How can a binder grip a surface where positive and negative charges lie interspersed with small nonpolar patches? Covering a charged group costs it water, so the binder must offer something in return while also fitting the greasy parts. That is the problem posed by this site on a putative pterin-4-alpha-carbinolamine dehydratase from Hyphomonadaceae.

Target sequence: MMQTLTETEIKTLRALKPGWMLSEDGKSVSAKVEFDDFVEAFGFMTRVAFFAHEQDHHPEWSNVYNRVEILLSTHDADGLTERDMKLAKSIDNLLK

Starting nanobody: EVQLVESGGGLVQAGGSLRLSCVASGITISNDDLAWYRQPPGNERDWVATIDKYGTVYADSVKGRFTVSRDNAKNTLYLQMNSLEPEDTATYYCWDYPEWIWGQGTLVTVSS

Predicted structure:
Amino acid sequence: MMQTLTETEIKTLRALKPGWMLSEDGKSVSAKVEFDDFVEAFGFMTRVAFFAHEQDHHPEWSNVYNRVEILLSTHDADGLTERDMKLAKSIDNLLK
Amino acid sequence: EVQLVESGGGLVQAGGSLRLSCVASGITISNDDLAWYRQPPGNERDWVATIDKYGTVYADSVKGRFTVSRDNAKNTLYLQMNSLEPEDTATYYCWDYPEWIWGQGTLVTVSS
Repeated sequence: MMQTLTETEIKTLRALKPGWMLSEDGKSVSAKVEFDDFVEAFGFMTRVAFFAHEQDHHPEWSNVYNRVEILLSTHDADGLTERDMKLAKSIDNLLK
Repeated sequence: EVQLVESGGGLVQAGGSLRLSCVASGITISNDDLAWYRQPPGNERDWVATIDKYGTVYADSVKGRFTVSRDNAKNTLYLQMNSLEPEDTATYYCWDYPEWIWGQGTLVTVSS
């Protein structure tokens, strides 16, 4: 059984760039990121997609022009797990 | 009309303190997820801190020096900045997560 993150681990995850909001039920985190234009936003998403593919863990996300909304959760565990932390760390490394 | 208005920026010496205010009008922010961001000259907007019902979280670069608070009666978000460094020089923005609204920003300049 995949373990969900502790309160301390969730706090660590939330403090990664671009800063993550915890959902009402505590089972997901979300972020909204704004770029200079569409090309920058799409480029960011493309880079995240490589990490998501490598890790076999994919965000739920959307893009409108220069805005990207991202949600991380582990559906099989009904919450946040080390897989969400790993992808969040990859995203943090992409953001200055 | 919904607006966020930041104030309290200015010139301060390294080691000094400032308190920024963000006053909301047209919405009630008492239960909203809110954040502070900053944009250094010539750089992208950078996340500083978030406050929500689970508390506050801070970027590593400001942890222990900055404190976010909220005054629901005044519909105002605050950023208390202590031990300021030249690297903290930026235009500071408050941000309302649900409405995707930015303020106009307030400039903070930290001199060495």

Residues are numbered sequentially along each chain, not by an antibody scheme. The target site runs from a helix bearing Arg14 and Ala15, through a loop including Lys17, Pro18, Met21 and Glu24, to strands carrying Lys32, Glu34, Arg67 and Glu69. Each mutant is made from, and compared with, the template, meaning the best design so far. All structures and binding effects here are computed, and only experiments could confirm them.

Q: What does Tyr97→Gln do in the binder's CDR3?

A: It is predicted to stabilize the complex greatly and becomes the template. Like tyrosine, glutamine rests against target Met21 and Lys32 and keeps the backbone hydrogen bond to Lys32, although the hydrogen bond to target Ser30 disappears. Elsewhere, binder Trp47 gains contact with target Lys17 and a hydrogen bond to the Pro18 backbone, while binder Tyr54 meets target Ser23. The slimmer side chain may let the whole nanobody settle better.

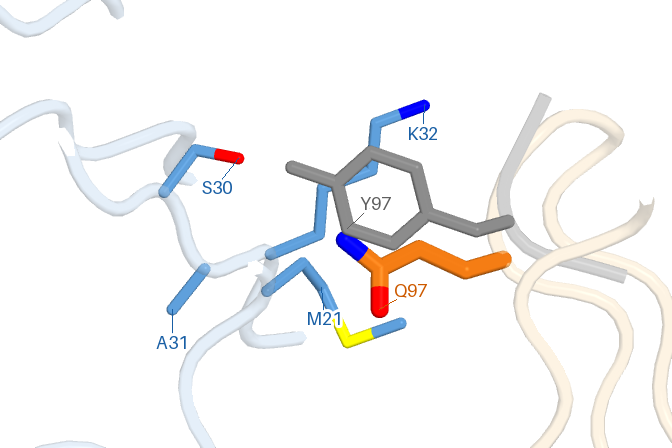
Tyr97→Gln beside target Met21, Ser30 and Lys32, with the old side chain gray, the new one orange and target residues blue. Here and below, any dashes link polar atoms that lie close in one sampled model; the text counts only contacts that most of the models share.

Q: How does Asp52→Trp, in CDR2, fare?

A: This mutant ranks far lower. Aspartate forms a salt bridge with target Arg14, whereas tryptophan brings bulk and no charge. The mutant has no reliable modelled placement, so its contacts cannot be read.

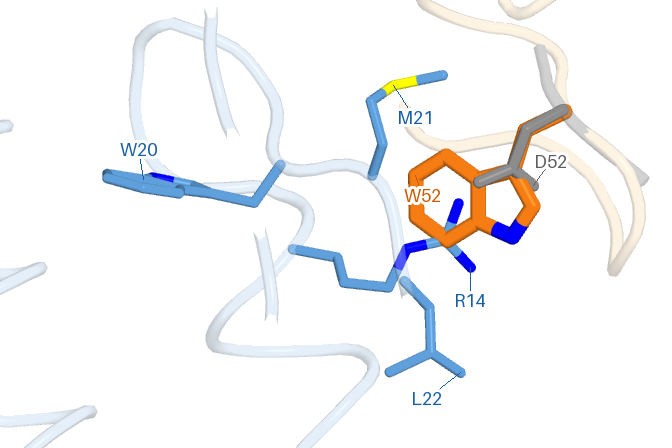
Asp52→Trp overlaid on the template's pose, near target Arg14, Met21 and Leu22.

Q: What follows from Gln97→Asp in CDR3?

A: The mutant is predicted to bind more weakly. Aspartate keeps glutamine's contacts and adds a salt bridge to target Lys32, and binder Trp100 gains a hydrogen bond to target Glu34. However, the recently acquired Trp47 hydrogen bond and Tyr54 contact with Ser23 vanish, as does Trp100's contact with target Val33. The new charge pair apparently does not repay these losses.

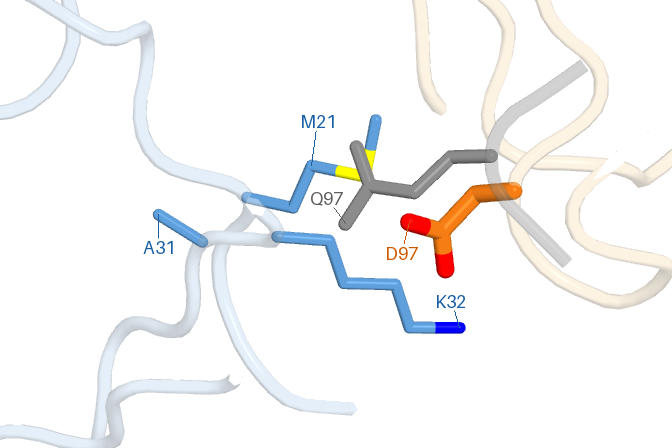
Gln97→Asp with target Met21, Ala31 and Lys32.

Q: What is the effect of Tyr58→Leu in CDR2?

A: It is predicted to be harmful. Either residue only grazes target Ala15, so direct contacts explain little. Binder Trp47 loses its hydrogen bond to the target Pro18 backbone, suggesting that the tyrosine supports the binding surface indirectly.

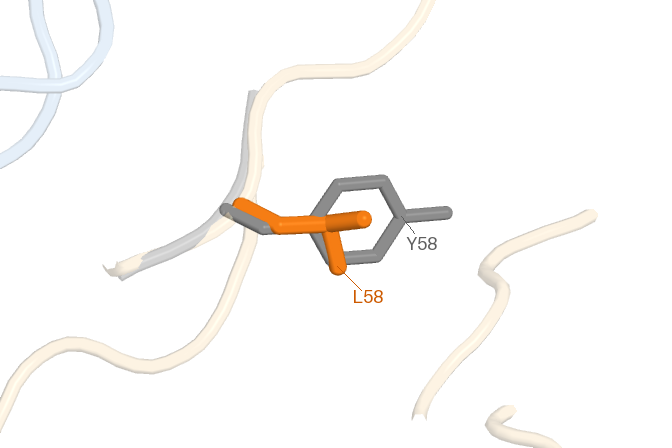
Tyr58→Leu, with no target residue near enough to draw.

Q: Where does Asp52→Arg rank?

A: Far lower than the template. The edit replaces the partner of target Arg14 with another positive charge, which would be expected to repel it. No dependable pose emerges to check this.

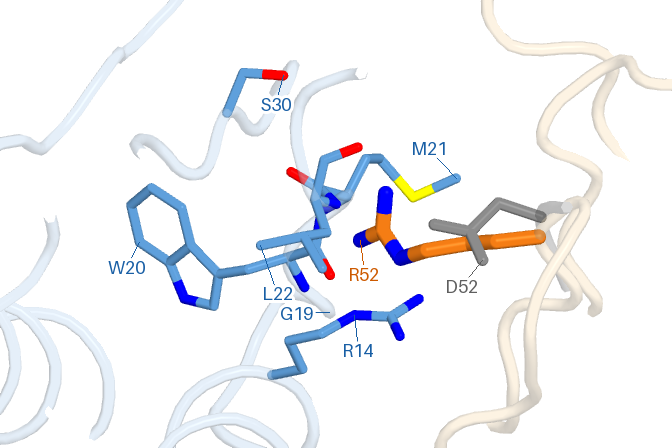
Asp52→Arg superimposed on the template's pose, near target Arg14, Met21 and Leu22.

Q: How does the complex respond to Val57→Tyr in CDR2?

A: The edit is predicted to destabilize it severely. Valine sits against both Arg14 and Ala15 on the target helix, while tyrosine retains only Arg14, adding a hydrogen bond to it. Binder Tyr37 gains a hydrogen bond to the target Pro18 backbone, but binder Tyr54 loses contact with target Ser23 and its bond to the Glu24 backbone. The large ring probably shifts CDR2 out of position.

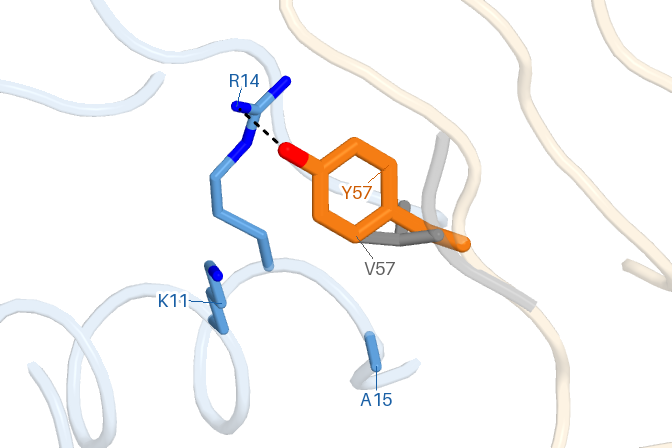
Val57→Tyr beside target Lys11, Arg14 and Ala15.

Q: What happens with Asp52→Ile?

A: The mutant ranks much lower, and its position on the target is uncertain. Isoleucine is far smaller than tryptophan but equally unable to pair with target Arg14, so bulk alone seems an insufficient explanation.

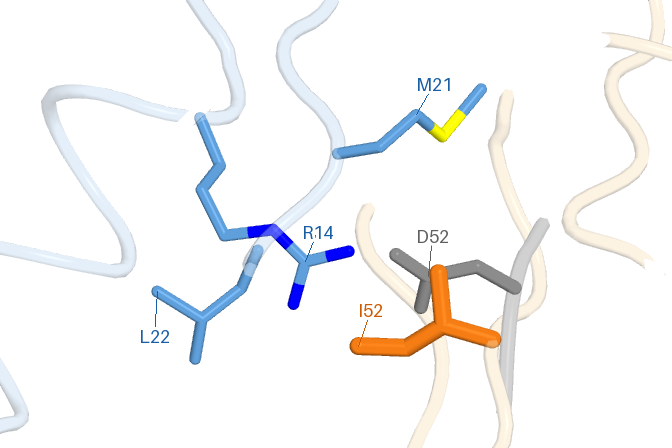
Asp52→Ile near target Arg14, Met21 and Leu22.

Q: What comes of Ala59→Thr in CDR2?

A: It is predicted to be helpful and is carried into the template. Alanine makes no consistent target contact, whereas threonine brushes target Ala15 and Lys17. Binder Asp46, in the framework, also gains a salt bridge with Lys17. That indirect gain may matter more than threonine's own light touch.

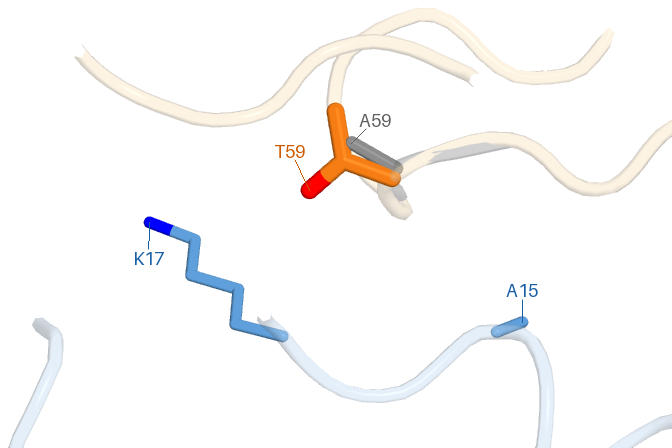
Ala59→Thr with target Ala15 and Lys17.

Q: How does Lys53→Arg, in CDR2, compare?

A: It is predicted to bind more weakly. Arginine preserves lysine's salt bridge with target Glu24 and adds packing against it. Binder Thr50 also reaches target Met21, and binder Pro98 makes a backbone hydrogen bond to target Lys32, but binder Trp100 loses its packing on target Glu34. These mostly added contacts do not readily explain the decline.

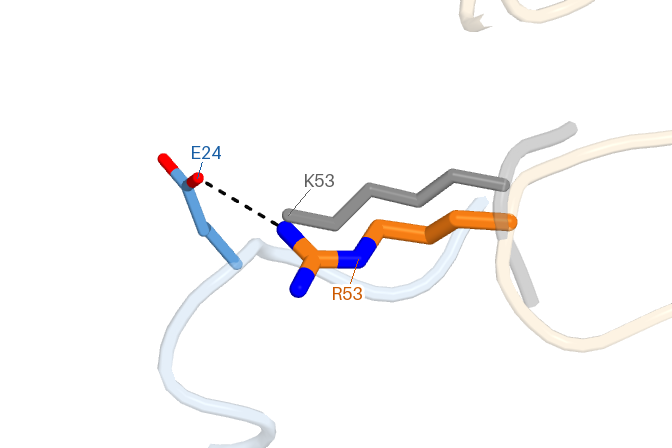
Lys53→Arg and target Glu24.

Q: What about Asp52→Tyr?

A: This edit is predicted to be very harmful. Tyrosine can form hydrogen bonds, but it is large and lacks the charge that pairs aspartate with target Arg14. Again, no trustworthy binding arrangement is found.

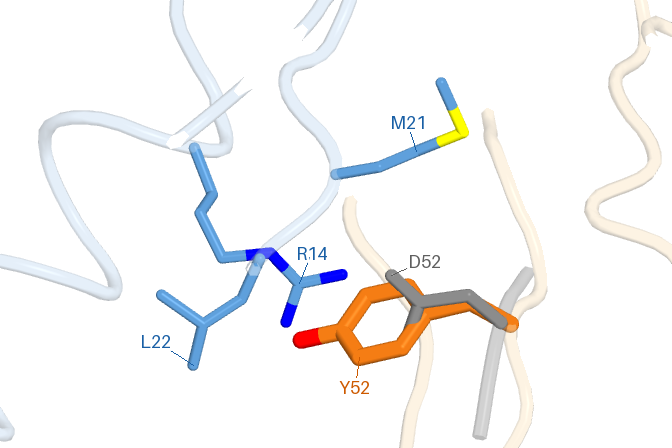
Asp52→Tyr placed on the template's pose, near target Arg14, Met21 and Leu22.

Q: What does Thr50→Trp do in CDR2?

A: It ranks far lower. Threonine lies lightly against target Pro18 and Gly19, and the tryptophan mutant cannot be placed with confidence. Plausibly, the gap beside this loop is too narrow for an indole ring.

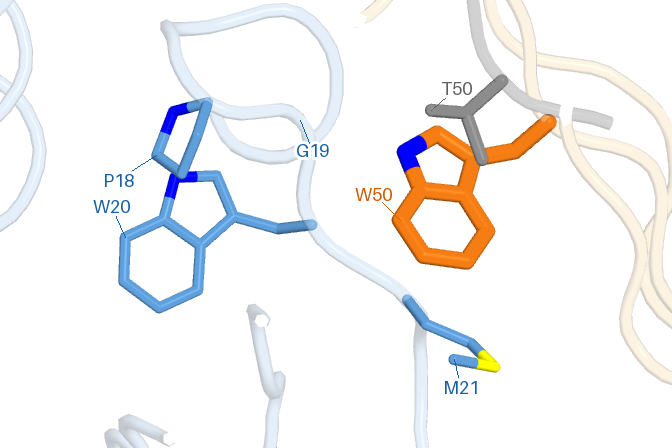
Thr50→Trp by target Pro18, Gly19, Trp20 and Met21.

Q: How does Asp33→Trp, in CDR1, turn out?

A: The edit is predicted to destabilize the complex. Both side chains lie against target Met21, and the larger ring picks up no new partner. Aromatic rings often suit methionine, and the contacts do not show why this one ranks lower.

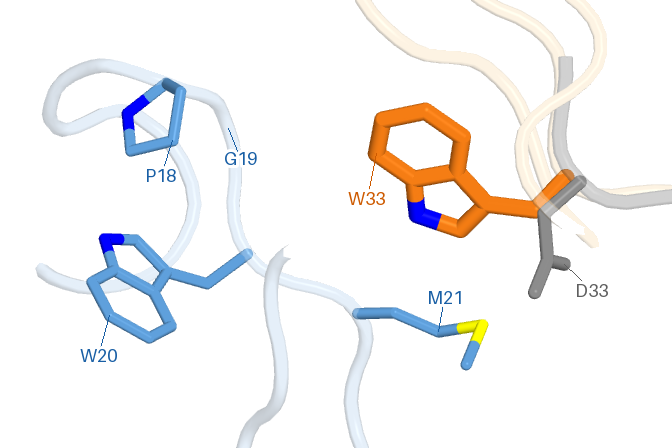
Asp33→Trp near target Pro18, Gly19 and Met21.

Q: What is the outcome of Asp52→Thr?

A: The mutant is predicted to bind much more weakly. A hydrogen bond to target Arg14 replaces the salt bridge, and binder Asp46 loses its pairing with target Lys17. Since even a small polar substitute falls far short, the negative charge is probably what matters at position 52.

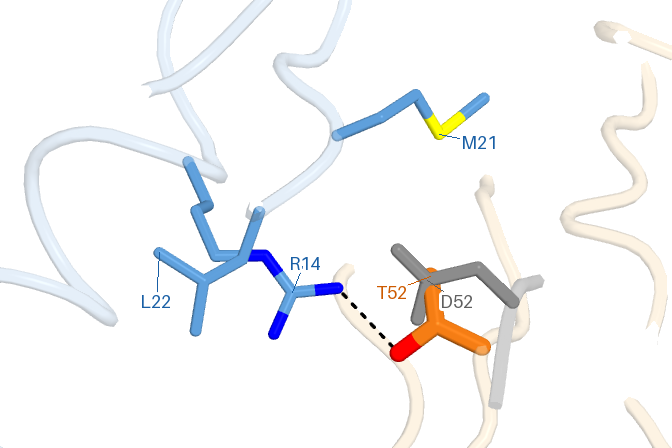
Asp52→Thr with target Arg14, Met21 and Leu22.

Q: What does Asp33→Gly change?

A: It is predicted to be harmless, ranking about level with the template, which stays as it is. Without a side chain, the position only skims target Met21. Aspartate's packing there evidently contributes little, or its loss is offset by removing a charge from beside a nonpolar residue.

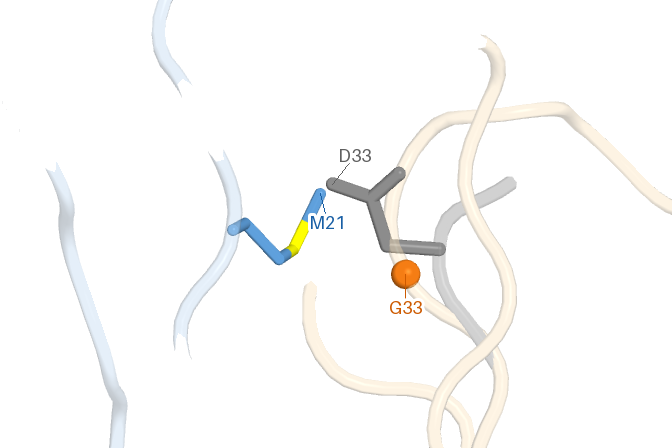
Asp33→Gly next to target Met21.

Q: How does Trp100→Glu fare in CDR3?

A: It is predicted to destabilize the complex strongly. Tryptophan spreads across target Lys32, Glu34, Arg67 and Glu69, while glutamate pairs with Lys32 but sits near the like charge of Glu69. Binder Thr50 gains contact with target Met21, yet binder Asp46 and Trp47 both lose target Lys17, and Trp47 loses its hydrogen bond to Pro18. A broad neutral ring seems to suit this mixed patch because it can cover side chains of either charge.

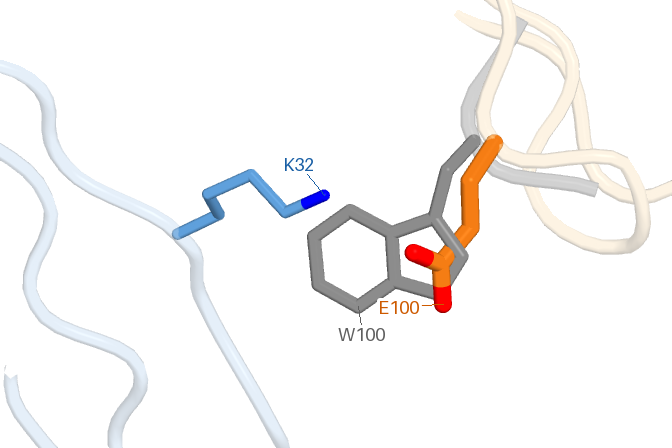
Trp100→Glu beside target Lys32, with the old binder overlaid on the new pose.

Q: Where does Asp33→Glu rank?

A: It ranks higher and becomes the template. Glutamate rests on target Met21 as aspartate does. Binder Asp52 gains a hydrogen bond to the target Leu22 backbone, while binder Tyr54 gives up those to the Ser23 and Glu24 backbones. With glycine neutral and tryptophan unfavorable, the benefit may come from a subtle repositioning, though the contacts do not settle the cause.

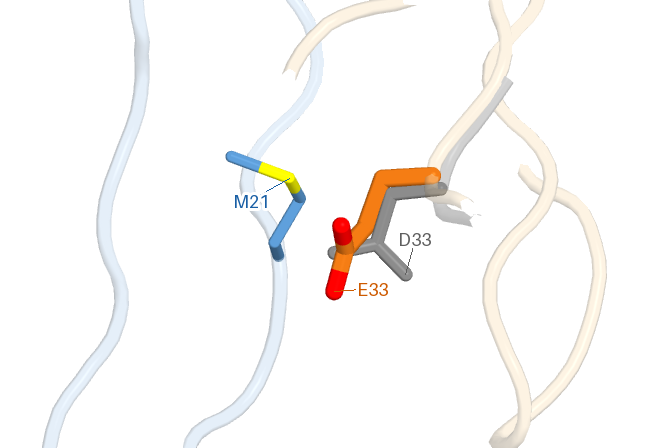
Asp33→Glu next to target Met21.

The best design overall is Tyr97→Gln + Ala59→Thr + Asp33→Glu, which ranks far above the start and has a confidently predicted interface.

Final sequence: EVQLVESGGGLVQAGGSLRLSCVASGITISNDELAWYRQPPGNERDWVATIDKYGTVYTDSVKGRFTVSRDNAKNTLYLQMNSLEPEDTATYYCWDQPEWIWGQGTLVTVSS

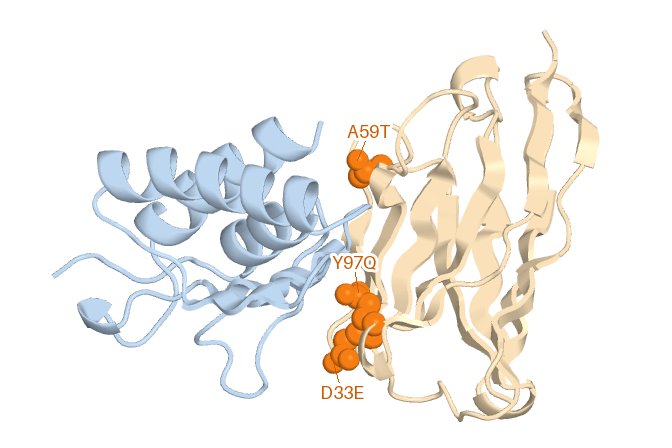
The final complex, with the target pale blue, the binder pale orange and the changed side chains as orange spheres.

The predictions favor a binder with aspartate at 52 to pair with target Arg14, tryptophan at 100 to cover the charged strands, and neutral glutamine at 97 against target Met21 and Lys32. They prefer compact residues at binder positions 50 and 57, along with glutamate at 33, lysine at 53, tyrosine at 58 and threonine at 59. Binder Trp47 and Asp46 hold the target loop around Lys17 and Pro18. Neither is edited here, but their contacts often appear in higher-ranking mutants and disappear in lower-ranking ones.

The changes to avoid, by these predictions, are removing the charge at binder position 52, putting large rings at 33, 50 or 57, and placing acids at 97 or 100 to reach target Lys32. On this surface, an added salt bridge or hydrogen bond seems worthwhile only when the rest of the interface keeps its fit.